# Side-chain swaps in a minibinder against a Streptomyces protein-disulfide isomerase

The target was a protein-disulfide isomerase from Streptomyces.

Target sequence: MSDSTPAAPVVLDLWCDLECPDCHRALDDVRALRARYGDRVEIRLRHFPLEKHKHAYAAAQAAEEAIEQGRGWPYVEALLARTDDLSGTGEPVLLDVARELGLDVEELDTALIDGRHLLIVDADHAEGKAIGVTGTPTYVIGEERLDGGKSQDGLRERIEEIIDGTQAARGR

Starting binder sequence: RLSAEERRRLRRLLDEFEQRLEGIKSAALRFELIRRFQRYLNAGLIESVEEFFEEVKDLIEAAQ

Predicted structure:
């Protein structure tokens, strides 16, 4: 019996709050994992705005608009480098980052006002709660939920073990 | 696409809402009100911040 069709990529969900300082470090892991595994891993950004972060809900919507404009990762990375500014200044930071990246700032501001992305953010948040996400960053891969908000020592290595183990099992 | 006038009006409503939200100390309640306000505003179900807070007064009372 043949072993199957070509294996689908291993999916890694990164549950992220864009006002959370700890989520900035997670992007280094995303880049490293993409470099190591290429198409064998699919890394998805999942929104989990924390209740304590006043601007995280708007930031998630801004990121969805940046994704629609084709600049999602640059936007998320730039915004996460400025979480203190976002917490202190608020929504103007979302527009400043868009401007610095050459996005259509008027369209992004409109997206924050008309709520065109709010259902995507709400659906992510509800799913995160249902699967037990309680903080950010949180990685979900296979059946494992890995909390990246405390110590991040060995976290990338654990993710790599899971990817490697999953691919070996599929390859037998 | 919103006109410039409509955008300014909605931005003003959001700013007023945020000011009214400062009196609410529960983070969980503030988060829920933010989501409801944007949903109601997006759907055309309210025209003022005062109307919104009247609509949710029972929710606020129950959370205390």
């Amino acid at each position: 019996m043949s072993d199957s069709t070509p294996a689908a990529p291993v999916v890694l969900d990164l549950w992220c709050d864009l006002e959370c300082p700890d989520c900035h470090r997670a992007l280094d892991d995303v880049r490293a994992l993409r470099a190591r595994y290429g198409d064998r891993v699919e890394i998805r950004l999942r929104h989990f705005p924390l209740e304590k972060h006043k601007h995280a809900y708007a930031a998630a919507q801004a990121a969805e608009e940046a994704i629609e404009q084709g600049r999602g990762w640059p936007y998320v990375e730039a915004l996460l480098a400025r979480t203190d500014d976002l917490s202190g200044t608020g929504e103007p930071v979302l527009l400043d980052v868009a401007r610095e990246l050459g996005l259509d700032v008027e369209e992004l501001d409109t997206a924050l006002i008309d709520g065109r992305h709010l259902l995507i953010v709400d659906a992510d948040h509800a799913e995160g709660k249902a699967i037990g996400v309680t903080g950010t960053p949180t990685y979900v891969i296979g059946e494992e939920r890995l909390d990246g908000g405390k110590s991040q020592d060995g976290l990338r290595e654990r993710i790599e073990e899971i990817i490697d183990g999953t691919q070996a099992a599929r390859g037998r | 696409r919103l006109s410039a006038e409509e955008r300014r009006r909605l931005r003003r409503l959001l700013d007023e809402f945020e000011q009214r939200l400062e009196g609410i100390k529960s983070a969980a309640l503030r988060f829920e009100l933010i989501r409801r306000f944007q949903r109601y505003l997006n759907a055309g179900l309210i025209e003022s911040v005062e109307e919104f807070f009247e609509e949710v007064k029972d929710l606020i009372e129950a959370a205390q």

All structures and binding effects here are model predictions, and experiments might show something different.

Step 1. The starting binder served as the template for R11M. On helix 1, R11 formed salt bridges with target E91 and D109 and packed against I113. Predicted affinity decreased sharply, and the variant could not be placed on the target with confidence. Methionine is long but uncharged, so the loss of pairing with the acids was the likely cause. R11 was retained.

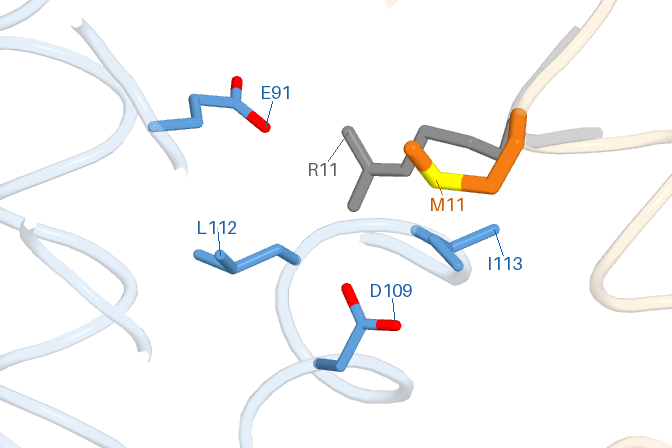
R11M near target E91, D109 and I113, with the old side chain gray, the new one orange and target residues blue. The close-ups each come from a single predicted structure, whose polar contacts are dashed; the text counts only contacts that most of the models share.

Step 2. The swap E22D shortened a helix 1 side chain that only grazed target K54. Predicted affinity was essentially unchanged. D22 formed a salt bridge with K54, and binder A27 came against target E51. A charge pair at the edge of an interface may gain little over contact with water, and the template kept E22.

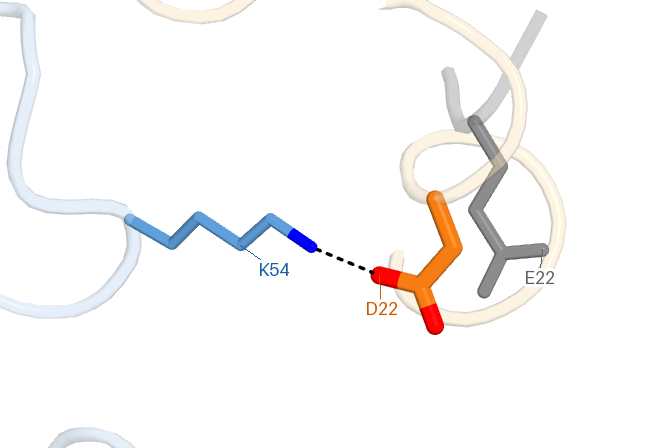
E22D beside target K54.

Step 3. Binder E18, on helix 1, lay close to the like charge of target E91 and was swapped for histidine. E18H was expected to bind about as well as the template. H18 made only marginal contact with E91. Removing the repulsion was apparently not enough in itself, and the swap was set aside.

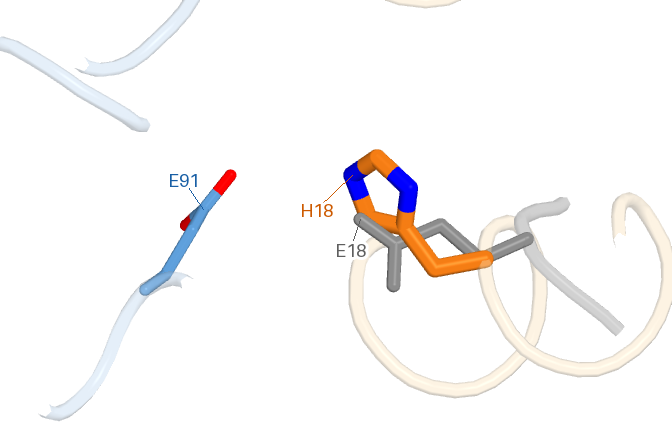
E18H beside target E91.

Step 4. R11G removed the side chain that paired with target E91 and D109 and lay against I113. The variant was expected to be a weaker binder, and its position on the target was uncertain. Glycine offers neither charge nor packing surface and tends to destabilize helices, any of which could have contributed. The template stayed as it was.

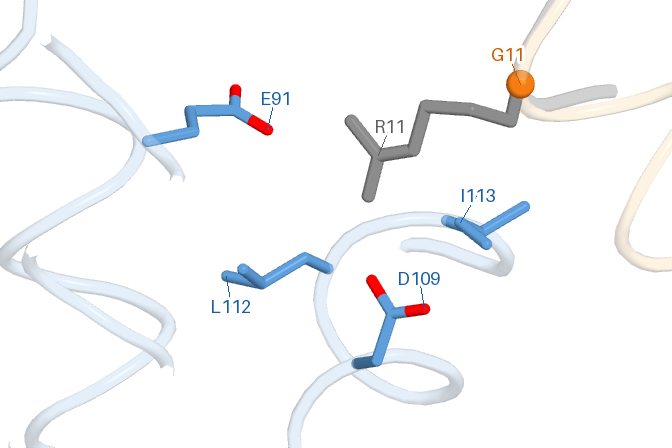
R11G near target E91, D109 and I113.

Step 5. R7K changed a helix 1 arginine that formed a salt bridge with target E106 and packed against E106 and I113. Predicted affinity increased. K7 paired with D109 as well as E106, hydrogen-bonded to T110, and packed against T110 and I113. Elsewhere, binder L2 reached target D114 and binder R39 reached L118, while binder L14 left I113. Lysine seemed to fit well between the acids in this pose, and the variant became the template.

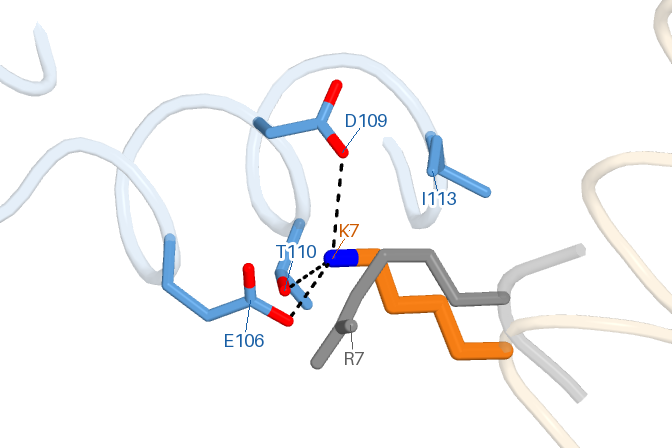
R7K with target E106, D109, T110 and I113.

Step 6. On helix 2, Q38 hydrogen-bonded to target Q61 and to the backbone of L112. With the swap Q38L, predicted affinity decreased greatly, and no reliable bound arrangement emerged. Leucine is of similar size but has no amide, so it probably left those polar target groups without a partner. Q38 stayed.

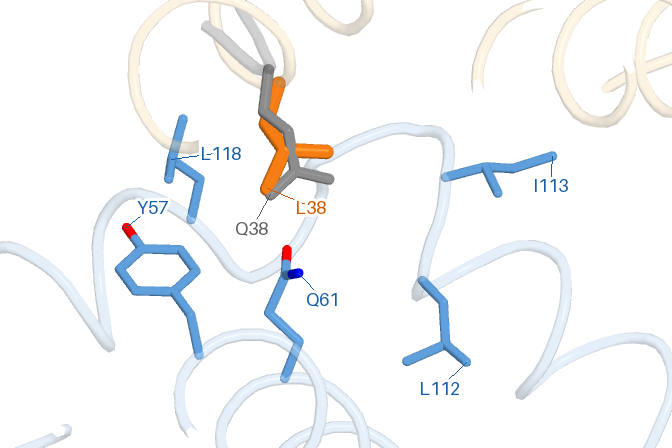
Q38L near target Q61, L112 and L118.

Step 7. N42H replaced a helix 2 asparagine that hydrogen-bonded to the backbone of target D114. Predicted affinity held roughly steady. H42 preserved that bond and added packing against target G115 and L118. The ring could evidently stand in for the amide, but its extra contact brought no clear benefit here, and the template kept N42.

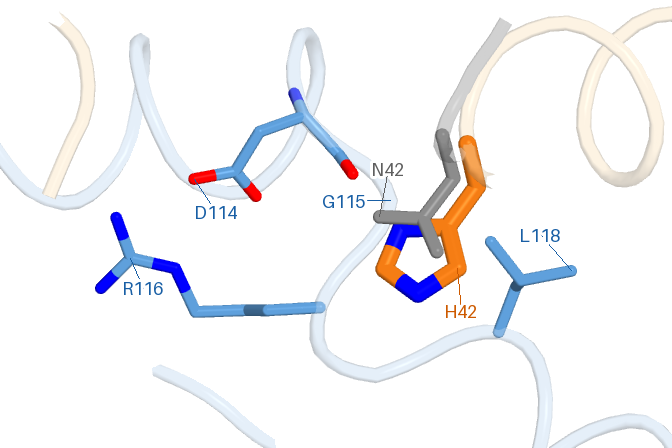
N42H with target D114, G115 and L118.

Step 8. Binder R39, on helix 2, packed against target L118 and D122 and formed a salt bridge with D122. The R39W variant was expected to be a weaker binder. It adopted a different pose, in which W39 had no lasting contact with the target. In this setting the salt bridge seemed to have been given up for nothing in return, and the swap was not kept.

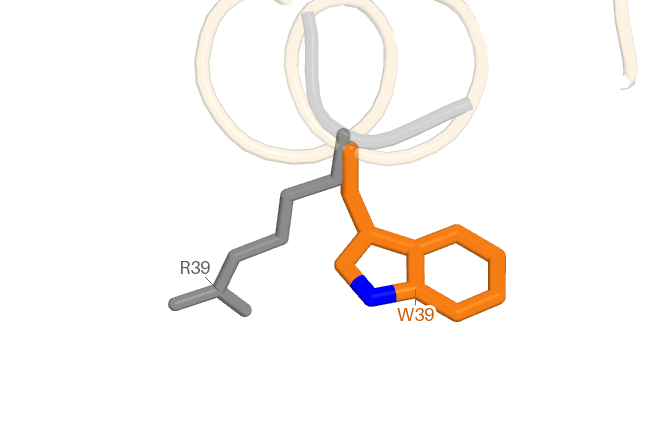
R39W, with the old binder laid onto the new pose.

Step 9. F31R put a charged side chain on helix 2, where phenylalanine had packed against target P49, E51 and H125. A large decrease in predicted affinity followed, and the binding pose became unreliable. Although arginine might in principle pair with E51, this patch appeared to need the flat, nonpolar face of a ring. F31 remained.

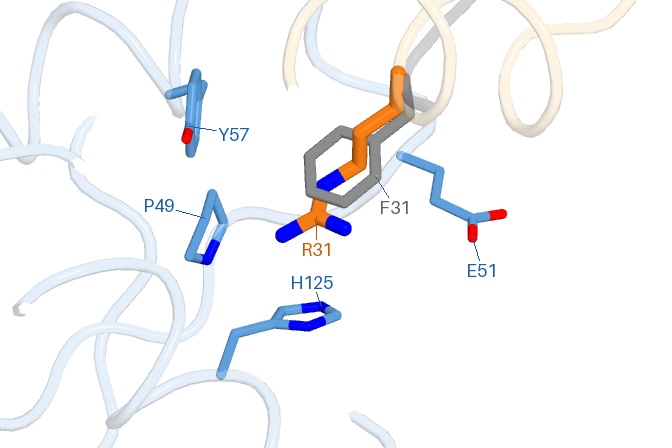
F31R near target P49, E51, Y57 and H125.

Step 10. The swaps K7R, R39W and N42H were made together. In the template, K7 paired with target E106 and D109 and touched T110 and I113, R39 paired with D122 and touched L118, and N42 bonded to the D114 backbone. Predicted affinity increased greatly, and this variant became the template.

The restored R7 packed and paired with target E106. W39 now lay against L118 and L119 and hydrogen-bonded to D122, a site suited to an indole with its nonpolar face and NH donor. H42 held the D114 backbone and packed against G115 and L118. Binder R35 and Q38 gained packing with target D122 and L118, respectively, while binder I34 left Y57. No single swap could be credited. Neither R39W nor N42H had helped alone, and K7R reversed an earlier gain, so their effects probably depended on one another.

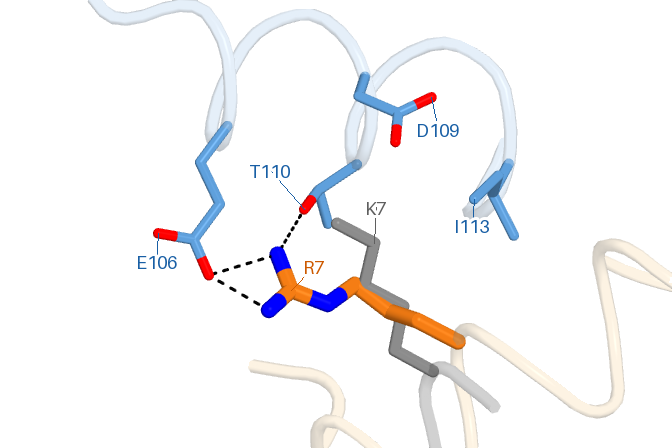
K7R with target E106, D109, T110 and I113.

Step 11. R35H altered a helix 2 arginine that packed against target Y57 and D122 and formed a salt bridge with D122. The result was expected to be a much weaker binder. H35 retained only a hydrogen bond to D122, and binder F31 also lost a contact with Y57. Shorter and mostly neutral, histidine probably could not both cover the tyrosine and complement the acid. R35 was kept.

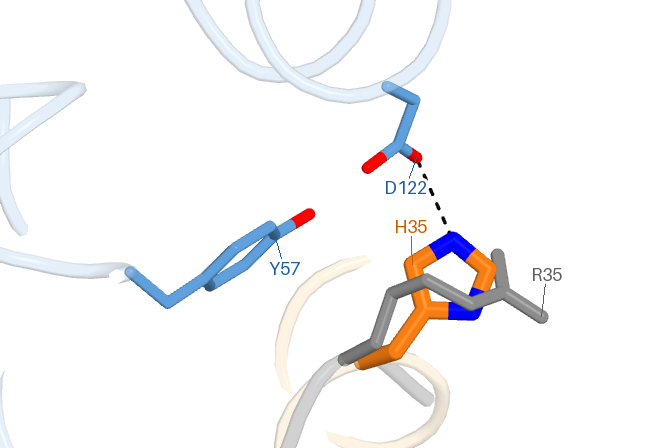
R35H with target Y57 and D122.

Step 12. E18N placed a small, neutral amide where the binder's glutamate still lay near target E91. Predicted affinity increased. N18 scarcely contacted E91, and binder I34 regained its packing against target Y57. Relief of repulsion may have helped, but histidine had also removed the charge without benefit, so side-chain size or the newer template probably mattered too. N18 was carried forward.

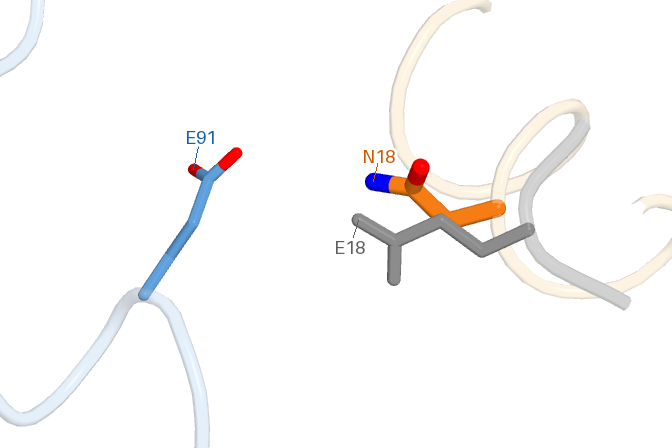
E18N beside target E91.

Step 13. R11L exchanged the arginine that bridged target E91 and D109 and touched I113 for a branched hydrophobic residue. Predicted affinity decreased steeply. L11 still packed against I113, but the salt bridges were gone. Together with the methionine and glycine results, this suggested that the position needed its positive charge, and the template kept R11.

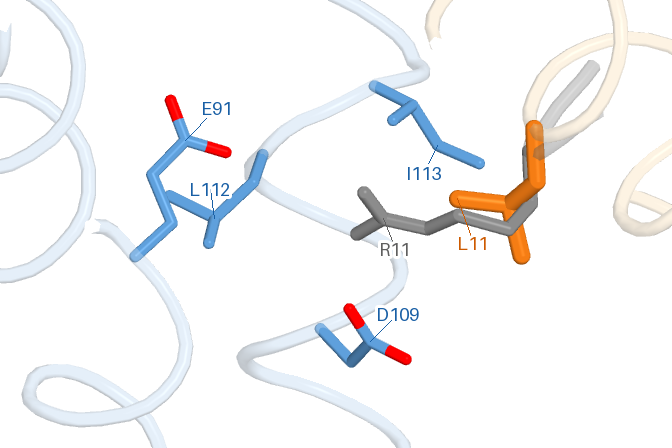
R11L with target E91, D109 and I113.

Step 14. F17A trimmed a helix 1 residue that had no persistent contact with the target. The variant was expected to be a stronger binder and became the template. A17 made no lasting contact either. Binder L14 returned to target I113, while binder I34 and Q38 lost packing against Y57. These contacts did not explain the gain, though a smaller side chain may have let the helices settle differently.

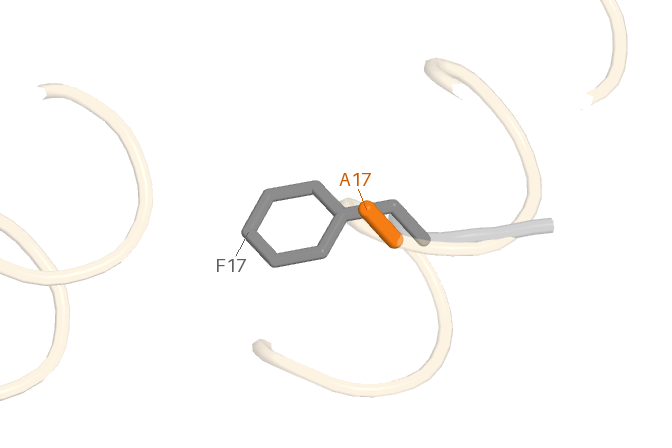
The swap F17A on the binder.

Step 15. F31R was tried on the current template, where F31 packed against target Y57 as well as P49, E51 and H125. Predicted affinity again decreased greatly, with no dependable pose. The intervening swaps had apparently not lessened the need for the ring, and F31 stayed.

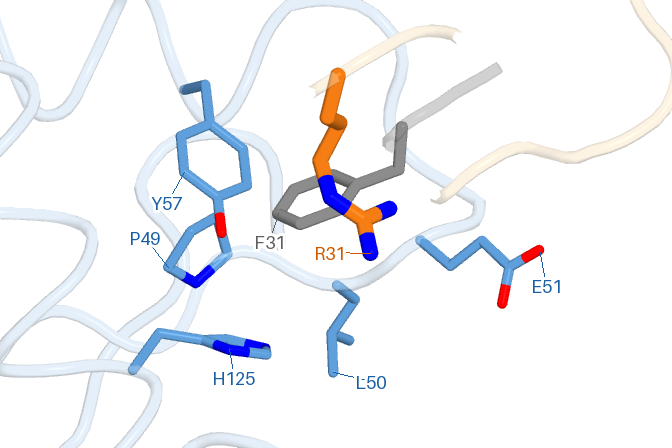
F31R near target P49, E51, Y57 and H125.

Step 16. F31N put a small polar side chain in place of the same ring against target P49, E51, Y57 and H125. This variant was expected to be a far weaker binder. N31 hydrogen-bonded to the backbone of target E51 and H53, but the ring's packing disappeared. Binder R7, A27 and R35 also lost packing against target I113, E51 and D122, respectively. The new bonds apparently could not replace a broad nonpolar contact, and the swap was dropped.

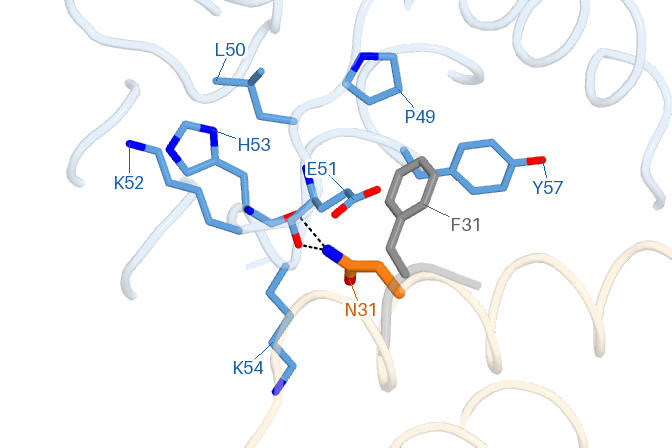
F31N with target P49, E51, H53 and Y57.

Step 17. E22Q neutralized the binder glutamate that lightly brushed target K54. Predicted affinity showed little change. Q22 made a backbone hydrogen bond with K54, binder N18 bonded to target E91, and binder Q38 and H42 packed against target Y57 and L118, respectively. As with aspartate, added contacts brought no clear gain, suggesting a tolerant edge position. The template kept E22.

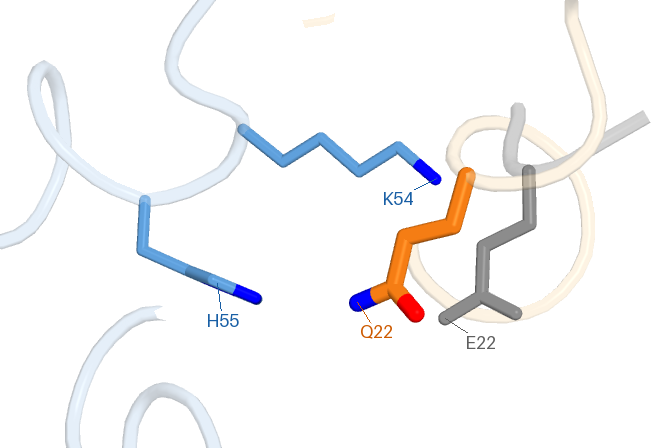
E22Q beside target K54 and H55.

Step 18. W39F substituted a smaller ring for the binder tryptophan that packed against target L118 and L119 and hydrogen-bonded to D122. Predicted affinity decreased markedly. F39 only skimmed L118, and binder A27 lost contact with target E51. Phenylalanine has less reach and no NH donor, so being aromatic was probably not sufficient. W39 was retained.

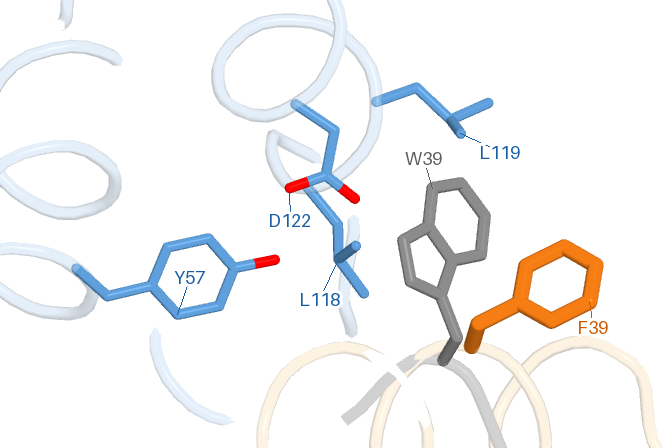
W39F with target L118, L119 and D122.

The best design overall was the template from step 14, which differed from the start by F17A, E18N, R39W and N42H. It was expected to be a much stronger binder than the starting design, and its interface was modelled with confidence.

Final binder sequence: RLSAEERRRLRRLLDEANQRLEGIKSAALRFELIRRFQWYLHAGLIESVEEFFEEVKDLIEAAQ

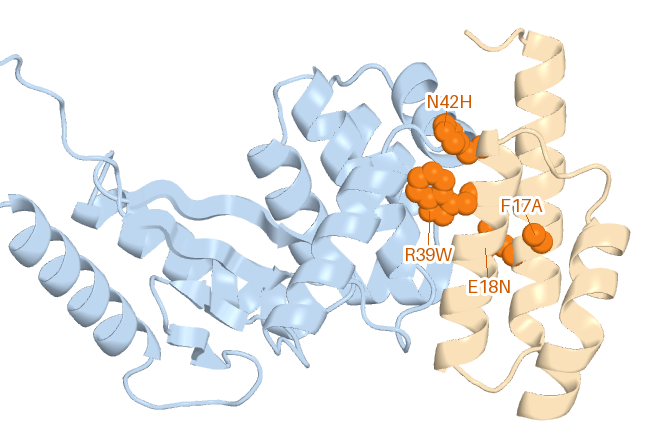
The final complex, with the target pale blue, the binder pale orange and side chains that differ from the start as orange spheres.

Against this target, the predictions favored positive side chains on helix 1, facing the acidic patch of target E91, E106 and D109. Binder R11 was central, and every uncharged replacement tried lowered predicted affinity. Position 7 accepted lysine or arginine depending on context, and these basic residues joined binder L14 in covering target I113.

On helix 2, the predictions favored a nonpolar ring at 31 against target P49, E51, Y57 and H125, a long cation at 35 spanning Y57 and D122, and a polar amide at 38 for Q61 and the L112 backbone. Tryptophan at 39 suited target L118, L119 and D122, but paid off only when introduced with R7 and H42, the latter bonding to the D114 backbone.

Away from these anchors, alanine at binder position 17 and asparagine at 18 were favored, while position 22 mattered little. The changes to avoid were removing the charge at 11 or 35, making 31 polar or charged, making 38 nonpolar, and shrinking W39 to phenylalanine.